Target, a hydrogenase expression/formation protein from Betaproteobacteria: MSTQPAHSPAHQALHPLVQRLVLLTGAAVLDGADCEAWAARPGAAMLVFTEEPERFKETLDLAVIVPELHAARRGAFRVGLLPPAAARELARRYGFARWPAFVMLRDGQYLGAVDGIRDWDDYVAELDRLLAATPTRAPGIGVPVRAAGPSACA

Starting minibinder: GETKKEIIEEIIEEAAEELGGDVDDPEGLEIIREFVESFFDDIDFEEYFPEFDEEDRARFRKLVRILARKFRDRIRRRRRRRNQ

Predicted structure:
Amino acid sequence: MSTQPAHSPAHQALHPLVQRLVLLTGAAVLDGADCEAWAARPGAAMLVFTEEPERFKETLDLAVIVPELHAARRGAFRVGLLPPAAARELARRYGFARWPAFVMLRDGQYLGAVDGIRDWDDYVAELDRLLAATPTRAPGIGVPVRAAGPSACA
Amino acid sequence: GETKKEIIEEIIEEAAEELGGDVDDPEGLEIIREFVESFFDDIDFEEYFPEFDEEDRARFRKLVRILARKFRDRIRRRRRRRNQ
């Protein structure tokens, strides 16, 4: 059973370009409570870390680019979107330096992060490299599922 | 003053010239322009660039460069078909 609806009235309204990302990729909109369980599901996944566009306008640029990457590698990964509050809280666990970013996972295990706005060829090369990589331990305390135990997913 | 449409055209042309090579020919410029126009059919320009200030223009230049490189192979294939 899904524990929370993706479009609950309690969550912040997404910027129209971020909503477009969700629509075009079928992304799950995640909060701190459901991110770790969603991420632990089998298969390759991209977690998109957004910020408030007024703070980091490049969030909107990534919102345009992610659907293009997803279409270029259709079927290779599922997408999860972290709105700003959840993204800020979870960023400490995934180790990227610049906003916005996305993180690649497989079977809940960390593959790597791509941060900042990159050239198209760089995005594709990094995405392909990460999709082919052997999972490593997350930069933080190991397996993300462990850190997202029932007591907290912040 | 200069309209947002005129500024957008200048930025697309500047990006094509700055990239050189694969994306600076007239067919490449047309493909980039078509993508940008299709994008603004989906999303209001004002939602993406509410003020279109210097920071927004720098972001737009970067985005157009990214898209130009994305379409590089398509541009080359379209040009070959036309020339045959």
């Amino acid at each position: 059973m899904s524990t929370q609806p993706a479009h609950s009235p309690a969550h912040q309204a997404l910027h129209p370009l971020v909503q477009r990302l969700v629509l075009l990729t079928g992304a799950a909109v995640l909060d701190g409570a459901d991110c770790e369980a969603w991420a632990a599901r089998p298969g390759a996944a991209m977690l998109v870390f957004t910020e408030e566009p007024e703070r980091f306008k490049e969030t909107l640029d990534l919102a345009v680019i992610v659907p293009e990457l997803h279409a270029a590698r259709r079927g290779a990964f599922r997408v999860g979107l972290l709105p700003p509050a959840a993204a800020r809280e979870l960023a400490r666990r995934y180790g990227f330096a610049r906003w916005p970013a996305f993180v690649m996972l497989r079977d809940g295990q960390y593959l790597g992060a791509v941060d900042g706005i990159r050239d198209w060829d760089d995005y594709v090369a990094e995405l392909d490299r990460l999709l082919a990589a052997t999972p490593t331990r997350a930069p933080g305390i190991g397996v993300p599922v462990r850190a997202a135990g029932p007591s907290a997913c912040a | 003053g200069e309209t947002k449409k005129e500024i957008i055209e200048e930025i697309i042309e500047e990006a094509a010239e700055e990239l050189g090579g694969d994306v600076d020919d007239p067919e490449g410029l047309e493909i980039i322009r078509e993508f940008v126009e299709s994008f603004f059919d989906d999303i209001d320009f004002e939602e993406y660039f509410p003020e279109f200030d210097e920071e927004d223009r720098a972001r737009f230049r970067k985005l157009v460069r990214i898209l130009a490189r994305k379409f590089r192979d398509r541009i080359r294939r379209r040009r070959r078909r036309r020339n045959q």

The target site offers nonpolar side chains (Pro16, Leu17, Val64, Ile65, Trp120) amid charged ones (Arg20, Lys57, Asp61, Glu68, Asp119). The binder faces it with its second and third helices and the intervening loop. All structures and binding effects here come from computation, not measurement.

Each mutant is built on, and compared with, the best design so far. Replaced residues are the binder's; the partners they contact are the target's.

## Mutant 1

Problem: Is Arg59→Gln/Lys70→Val likely to strengthen binding? In helix 3, Arg59 forms a salt bridge with Asp61 and hydrogen-bonds to Lys57's backbone; Lys70 pairs with Glu68 and touches Trp120.

Solution: No, it probably weakens it greatly. No reliable pose emerges, perhaps because two charges facing target acids vanish together.

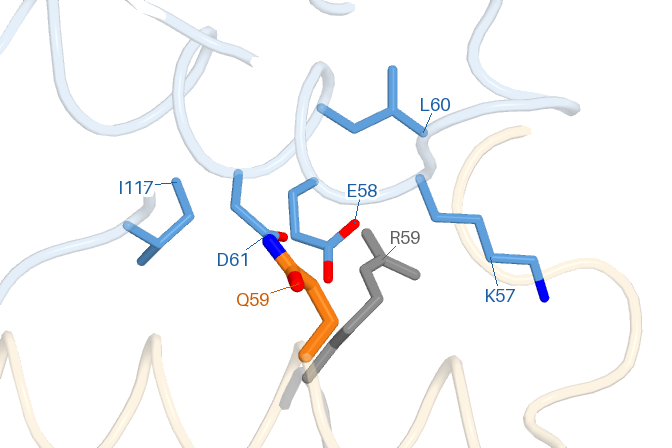
Arg59→Gln overlaid near target Lys57 and Asp61, with the old side chain gray, the new orange and the target blue. Here and below, any dashes link polar atoms that lie close in one sampled model; the text follows the consensus of the predictions, so the two can differ.

## Mutant 2

Problem: Should we worry about Ile43→Tyr/Asp56→Tyr? Ile43, in helix 2, rests against Leu17 and Arg20; Asp56, in helix 3, pairs with Lys57.

Solution: Yes, binding is predicted to worsen sharply. The binder cannot be placed confidently; crowding or the lost charge pair could be responsible.

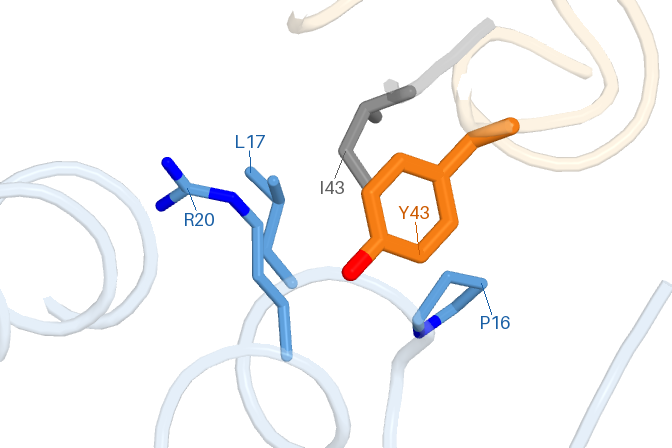
Ile43→Tyr near target Pro16, Leu17 and Arg20.

## Mutant 3

Problem: Is Glu46→Leu/Lys70→Arg an upgrade? Glu46, in helix 2, has no lasting partner; Lys70 meets Glu68 and Trp120.

Solution: Yes, a predicted upgrade, and both replacements carry forward. Arg70 keeps those contacts and adds Ala72, while Leu46 stays unengaged. Arginine's broader tip may fit better, though neither replacement is tested alone.

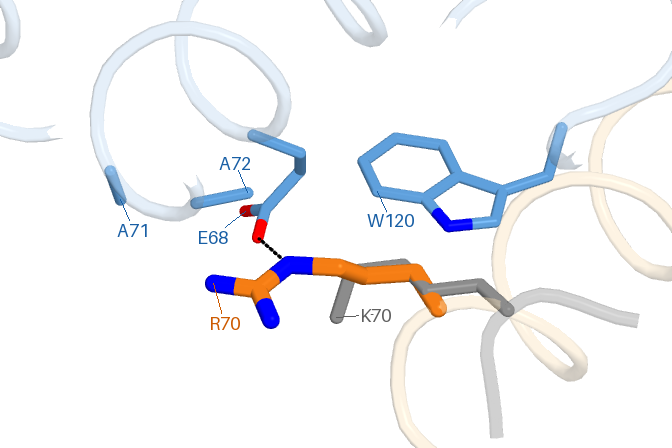
Lys70→Arg near target Glu68, Ala72 and Trp120.

## Mutant 4

Problem: Is Asp56→Glu/Lys62→Arg likely to strengthen binding? Asp56 pairs with Lys57; Lys62, in helix 3, leans on Ile117.

Solution: No, it probably weakens it. Arg62 trades Ile117 for a salt bridge to Asp61, but Glu56 loses Lys57, perhaps because the longer acid is poorly positioned.

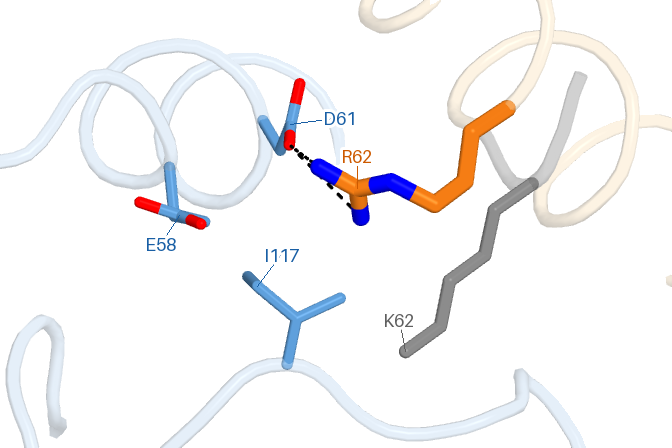
Lys62→Arg near target Glu58, Asp61 and Ile117.

## Mutant 5

Problem: Might Leu63→Gly/Arg70→Gln wreck binding? Leu63, in helix 3, covers Asp61, Val64 and Ile65; Arg70 meets Glu68, Ala72 and Trp120.

Solution: No, it seems to leave predicted binding about unchanged, and is not kept. Gly63 only grazes Val64, and Gln70 retains just Trp120. The pose shifts, bringing binder Asp42 and Phe45 against target Arg20, which may compensate.

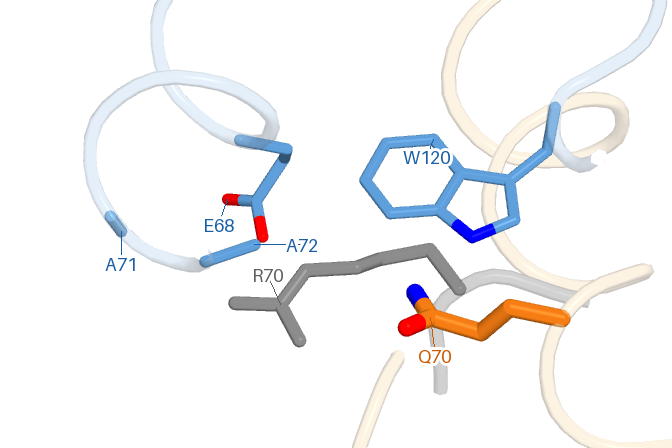
Arg70→Gln near target Glu68, Ala72 and Trp120.

## Mutant 6

Problem: Is Leu63→Phe/Ile66→Val an upgrade? Leu63 covers Asp61, Val64 and Ile65; Ile66, a turn later, touches Ile65 and Trp120.

Solution: No, a large predicted downgrade, with no dependable pose. Phenylalanine may be too bulky here, or valine too short.

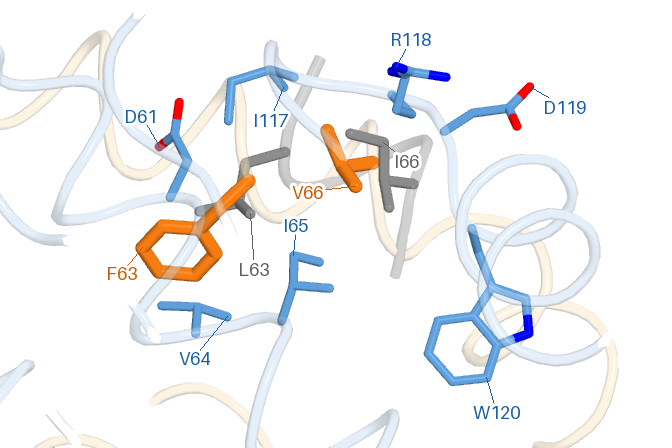
Leu63→Phe/Ile66→Val near target Val64, Ile65 and Trp120.

## Mutant 7

Problem: Is Glu47→Gly/Lys62→Arg likely to strengthen binding? Glu47, in the loop, has no stable partner; Lys62 touches Ile117.

Solution: Yes, likely, and both are kept. Neither new residue holds a contact, so the gain has no direct explanation. Glycine may let the loop settle, as binder Leu46 now reaches target Pro16. Since Arg62 appears here too, suspicion in mutant 4 falls on Glu56.

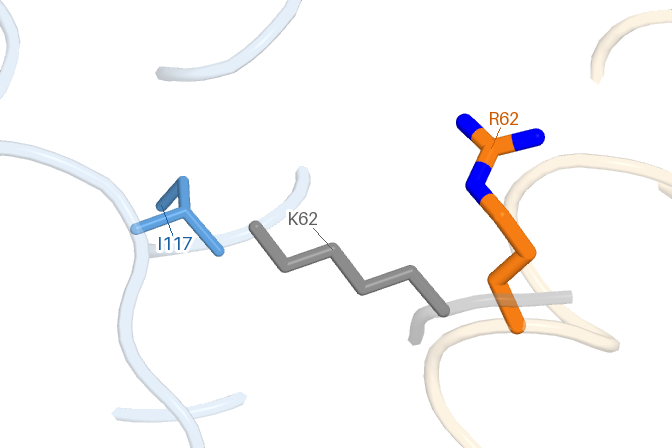
Lys62→Arg near target Ile117.

## Mutant 8

Problem: Should we worry about Asp42→Asn/Leu63→Pro? Asp42, in helix 2, now pairs with Arg20; Leu63 covers Asp61, Val64 and Ile65.

Solution: Yes, predicted binding falls steeply. Asn42 touches Arg20 without a salt bridge, and Pro63 loses Ile65. Proline may distort the helix, since nearby binder Arg59 also loses its bridge to target Asp61.

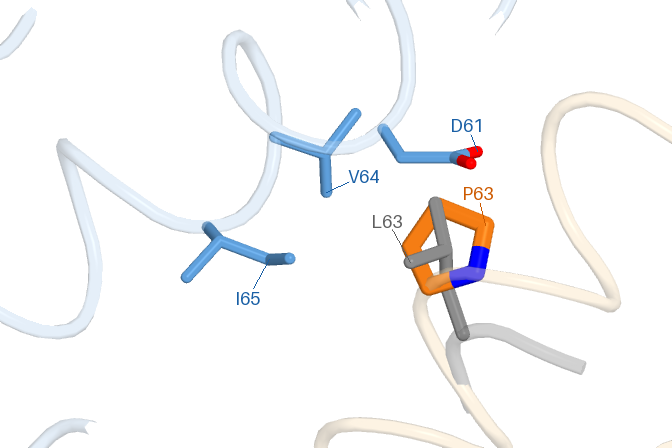
Leu63→Pro near target Asp61, Val64 and Ile65.

## Mutant 9

Problem: Is Phe35→Tyr/Phe39→Tyr an upgrade? In helix 2, Phe35 touches Glu68, and Phe39 lies against Leu17 and Arg20.

Solution: Yes, a predicted upgrade, and both carry forward. Tyr35 makes no lasting contact, but Tyr39 hydrogen-bonds to Arg20 and Glu68 while covering Val64. A hydroxyl can both donate and accept hydrogen bonds, which plausibly suits a spot between opposite charges.

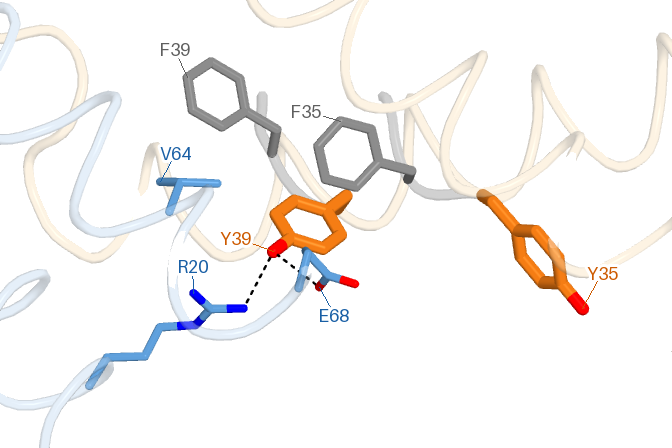
Phe35→Tyr/Phe39→Tyr overlaid near target Arg20, Val64 and Glu68.

## Mutant 10

Problem: Is Tyr48→Arg/Arg59→Trp likely to strengthen binding? Tyr48, in the loop, contacts Leu17 and Leu60 and hydrogen-bonds to Asp61; Arg59 holds Lys57 and Asp61.

Solution: No, it probably weakens it substantially. Arg48 touches only His15. Trp59 meets Leu60 and hydrogen-bonds to Asp61, but cannot supply a salt bridge. Both changes may loosen the grip around target Asp61.

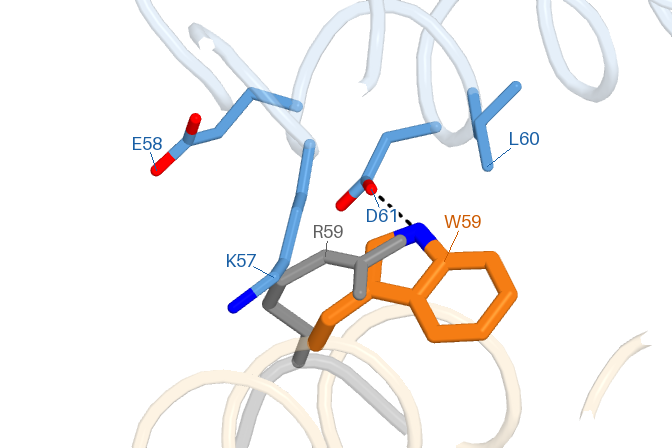
Arg59→Trp near target Lys57, Leu60 and Asp61.

## Mutant 11

Problem: Might Tyr39→Arg/Arg82→Leu wreck binding? Tyr39 links Arg20, Val64 and Glu68; Arg82, near the binder's end, has no steady partner.

Solution: Binding is indeed predicted to worsen. Leu82 stays unengaged. Arg39 pairs with Glu68 but leaves Val64 and sits close to Arg20, where like charges probably repel.

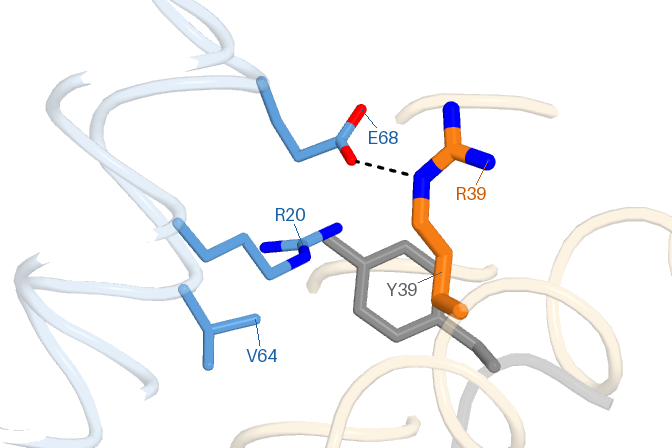
Tyr39→Arg near target Arg20, Val64 and Glu68.

## Mutant 12

Problem: Is Asp42→Glu/Arg78→Tyr an upgrade? Neither Asp42 nor Arg78, late in helix 3, currently holds a target contact.

Solution: No, a predicted downgrade. Glu42 gains a salt bridge to Arg20 and Tyr78 remains unengaged, so the contacts leave the decline unexplained.

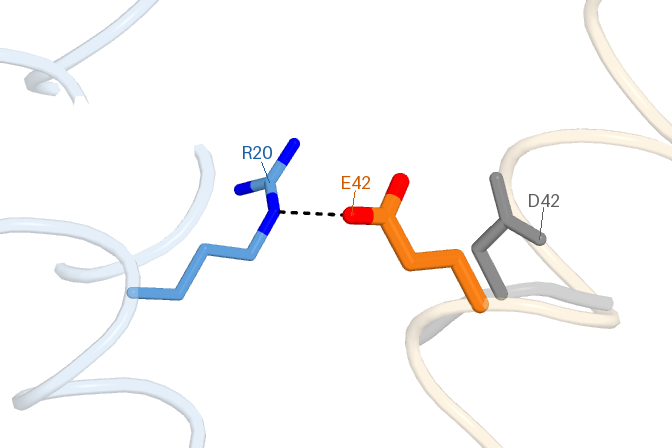
Asp42→Glu near target Arg20.

## Mutant 13

Problem: Is Tyr48→Lys/Ile66→Glu likely to strengthen binding? Tyr48 meets Leu17, Leu60 and Asp61; Ile66 touches Ile65, Asp119 and Trp120.

Solution: No, it probably weakens it greatly. The binder adopts a different pose, with Lys48 detached and Glu66 touching only Trp120. Charged groups are presumably poor substitutes against these partly nonpolar surfaces.

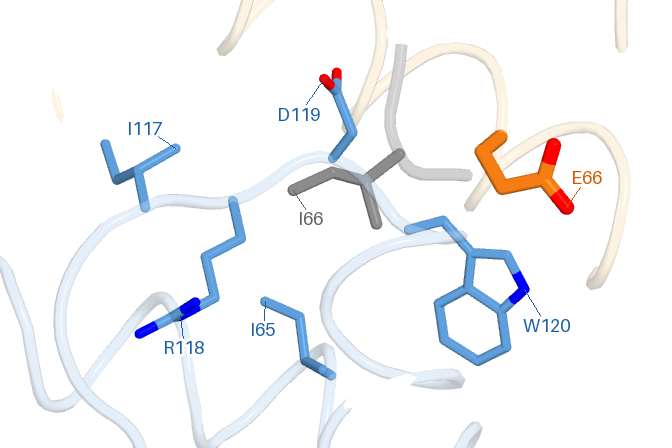
Ile66→Glu near target Ile65, Asp119 and Trp120.

## Mutant 14

Problem: Should we worry about Tyr48→Gly/Arg70→His? Tyr48 meets Leu17, Leu60 and Asp61; Arg70 meets Glu68, Ala72 and Trp120.

Solution: Yes, predicted binding is far worse. Gly48 just brushes Pro16, His70 keeps only Trp120, and the shifted pose breaks binder Tyr39's hydrogen bonds. Mutant 5 tolerated similar losses at position 70, so the missing Tyr48 ring is the likelier cause.

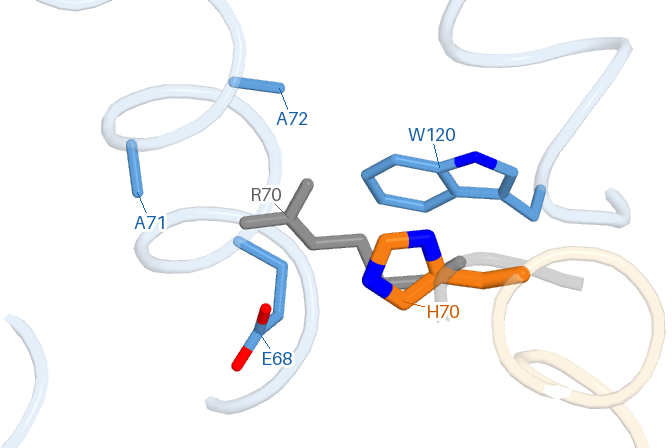
Arg70→His near target Glu68, Ala72 and Trp120.

## Mutant 15

Problem: Is Asp53→Glu/Arg59→Glu an upgrade? Asp53, in the loop, pairs with Lys57; Arg59 holds Lys57's backbone and Asp61.

Solution: No, a large predicted downgrade, without a trustworthy pose. Reversing the charge at position 59 probably turns attraction to target Asp61 into repulsion, though Glu53 may contribute.

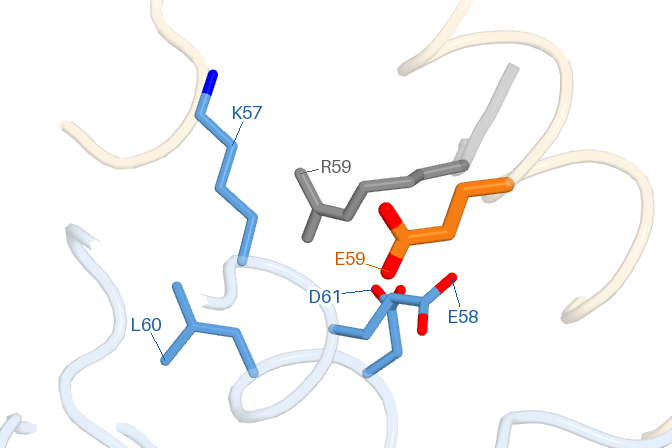
Arg59→Glu overlaid near target Lys57, Glu58 and Asp61.

## Mutant 16

Problem: Is Tyr48→Ile/Leu67→His likely to strengthen binding? Tyr48 meets Leu17, Leu60 and Asp61; Leu67, in helix 3, only skims Glu68.

Solution: No, it probably weakens it markedly. His67 gains Ile65, Trp120 and a hydrogen bond to Glu68, but Ile48 reaches only Pro16. The pose shifts and binder Tyr39 loses its hydrogen bonds. Nonpolar character alone seems insufficient at position 48.

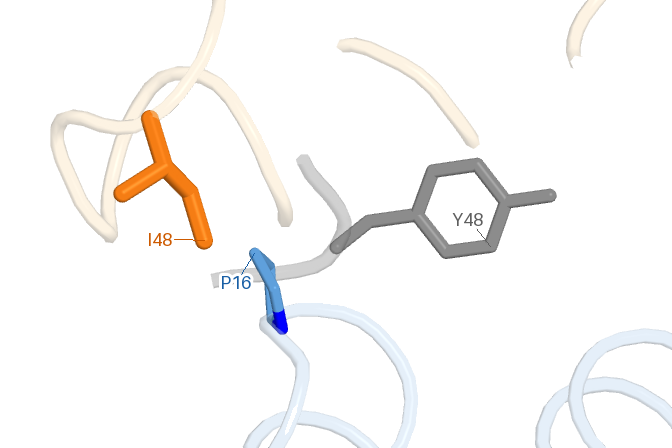
Tyr48→Ile overlaid near target Pro16.

## Mutant 17

Problem: Might Tyr39→Trp/Ile43→Val wreck binding? Tyr39 links Arg20, Val64 and Glu68; Ile43 touches Leu17 and Val64.

Solution: Yes, binding is predicted to worsen greatly. Val43 keeps both partners, while Trp39 retains only Val64. The larger ring, lacking a hydroxyl, probably cannot span the two charges.

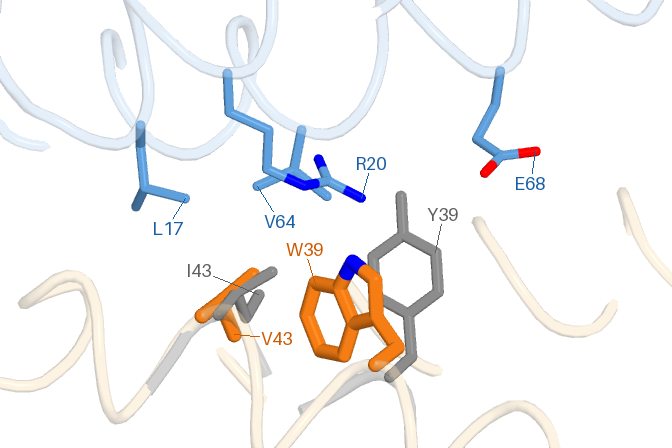
Tyr39→Trp/Ile43→Val near target Leu17, Arg20, Val64 and Glu68.

## What the target wants

The best design overall is mutant 9, predicted to bind far better than the start, with a confidently modelled interface. It carries Phe35→Tyr/Phe39→Tyr/Glu46→Leu/Glu47→Gly/Lys62→Arg/Lys70→Arg.

Final sequence: GETKKEIIEEIIEEAAEELGGDVDDPEGLEIIREYVESYFDDIDFLGYFPEFDEEDRARFRRLVRILARRFRDRIRRRRRRRNQ

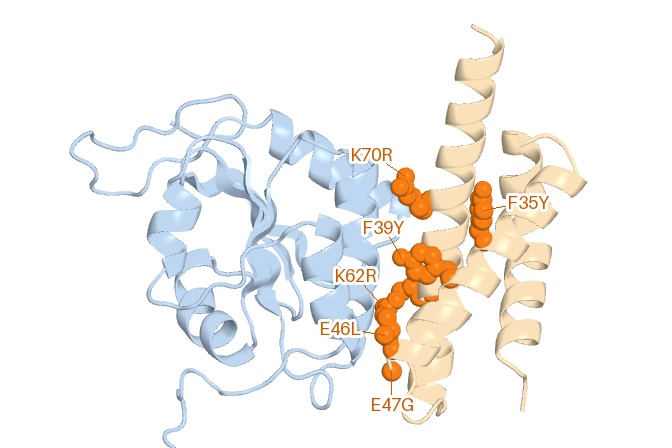
The final complex, with the target pale blue, the binder pale orange and changed side chains as orange spheres.

Because replacements come in pairs, single-position lessons are inferences. The predictions favor tyrosine at binder position 39, between target Arg20 and Glu68, and at 48, against target Leu17, Leu60 and Asp61. They favor aliphatic binder residues at 43, 46, 63 and 66, covering target Pro16, Leu17, Val64, Ile65 and Trp120, although one mutant tolerates Gly63.

Around this core, they favor complementary charges: binder Asp53 and Asp56 beside target Lys57, binder Arg59 and Arg62 beside target Asp61, and binder Arg70 beside target Glu68, though that last pairing can be lost in a shifted pose.

Every mutant replacing binder Tyr48 or Arg59 is predicted to be far worse. The predictions also discourage arginine or tryptophan at 39, tyrosine at 43, phenylalanine or proline at 63, and glutamate at 66, and show that an added salt bridge need not improve a design.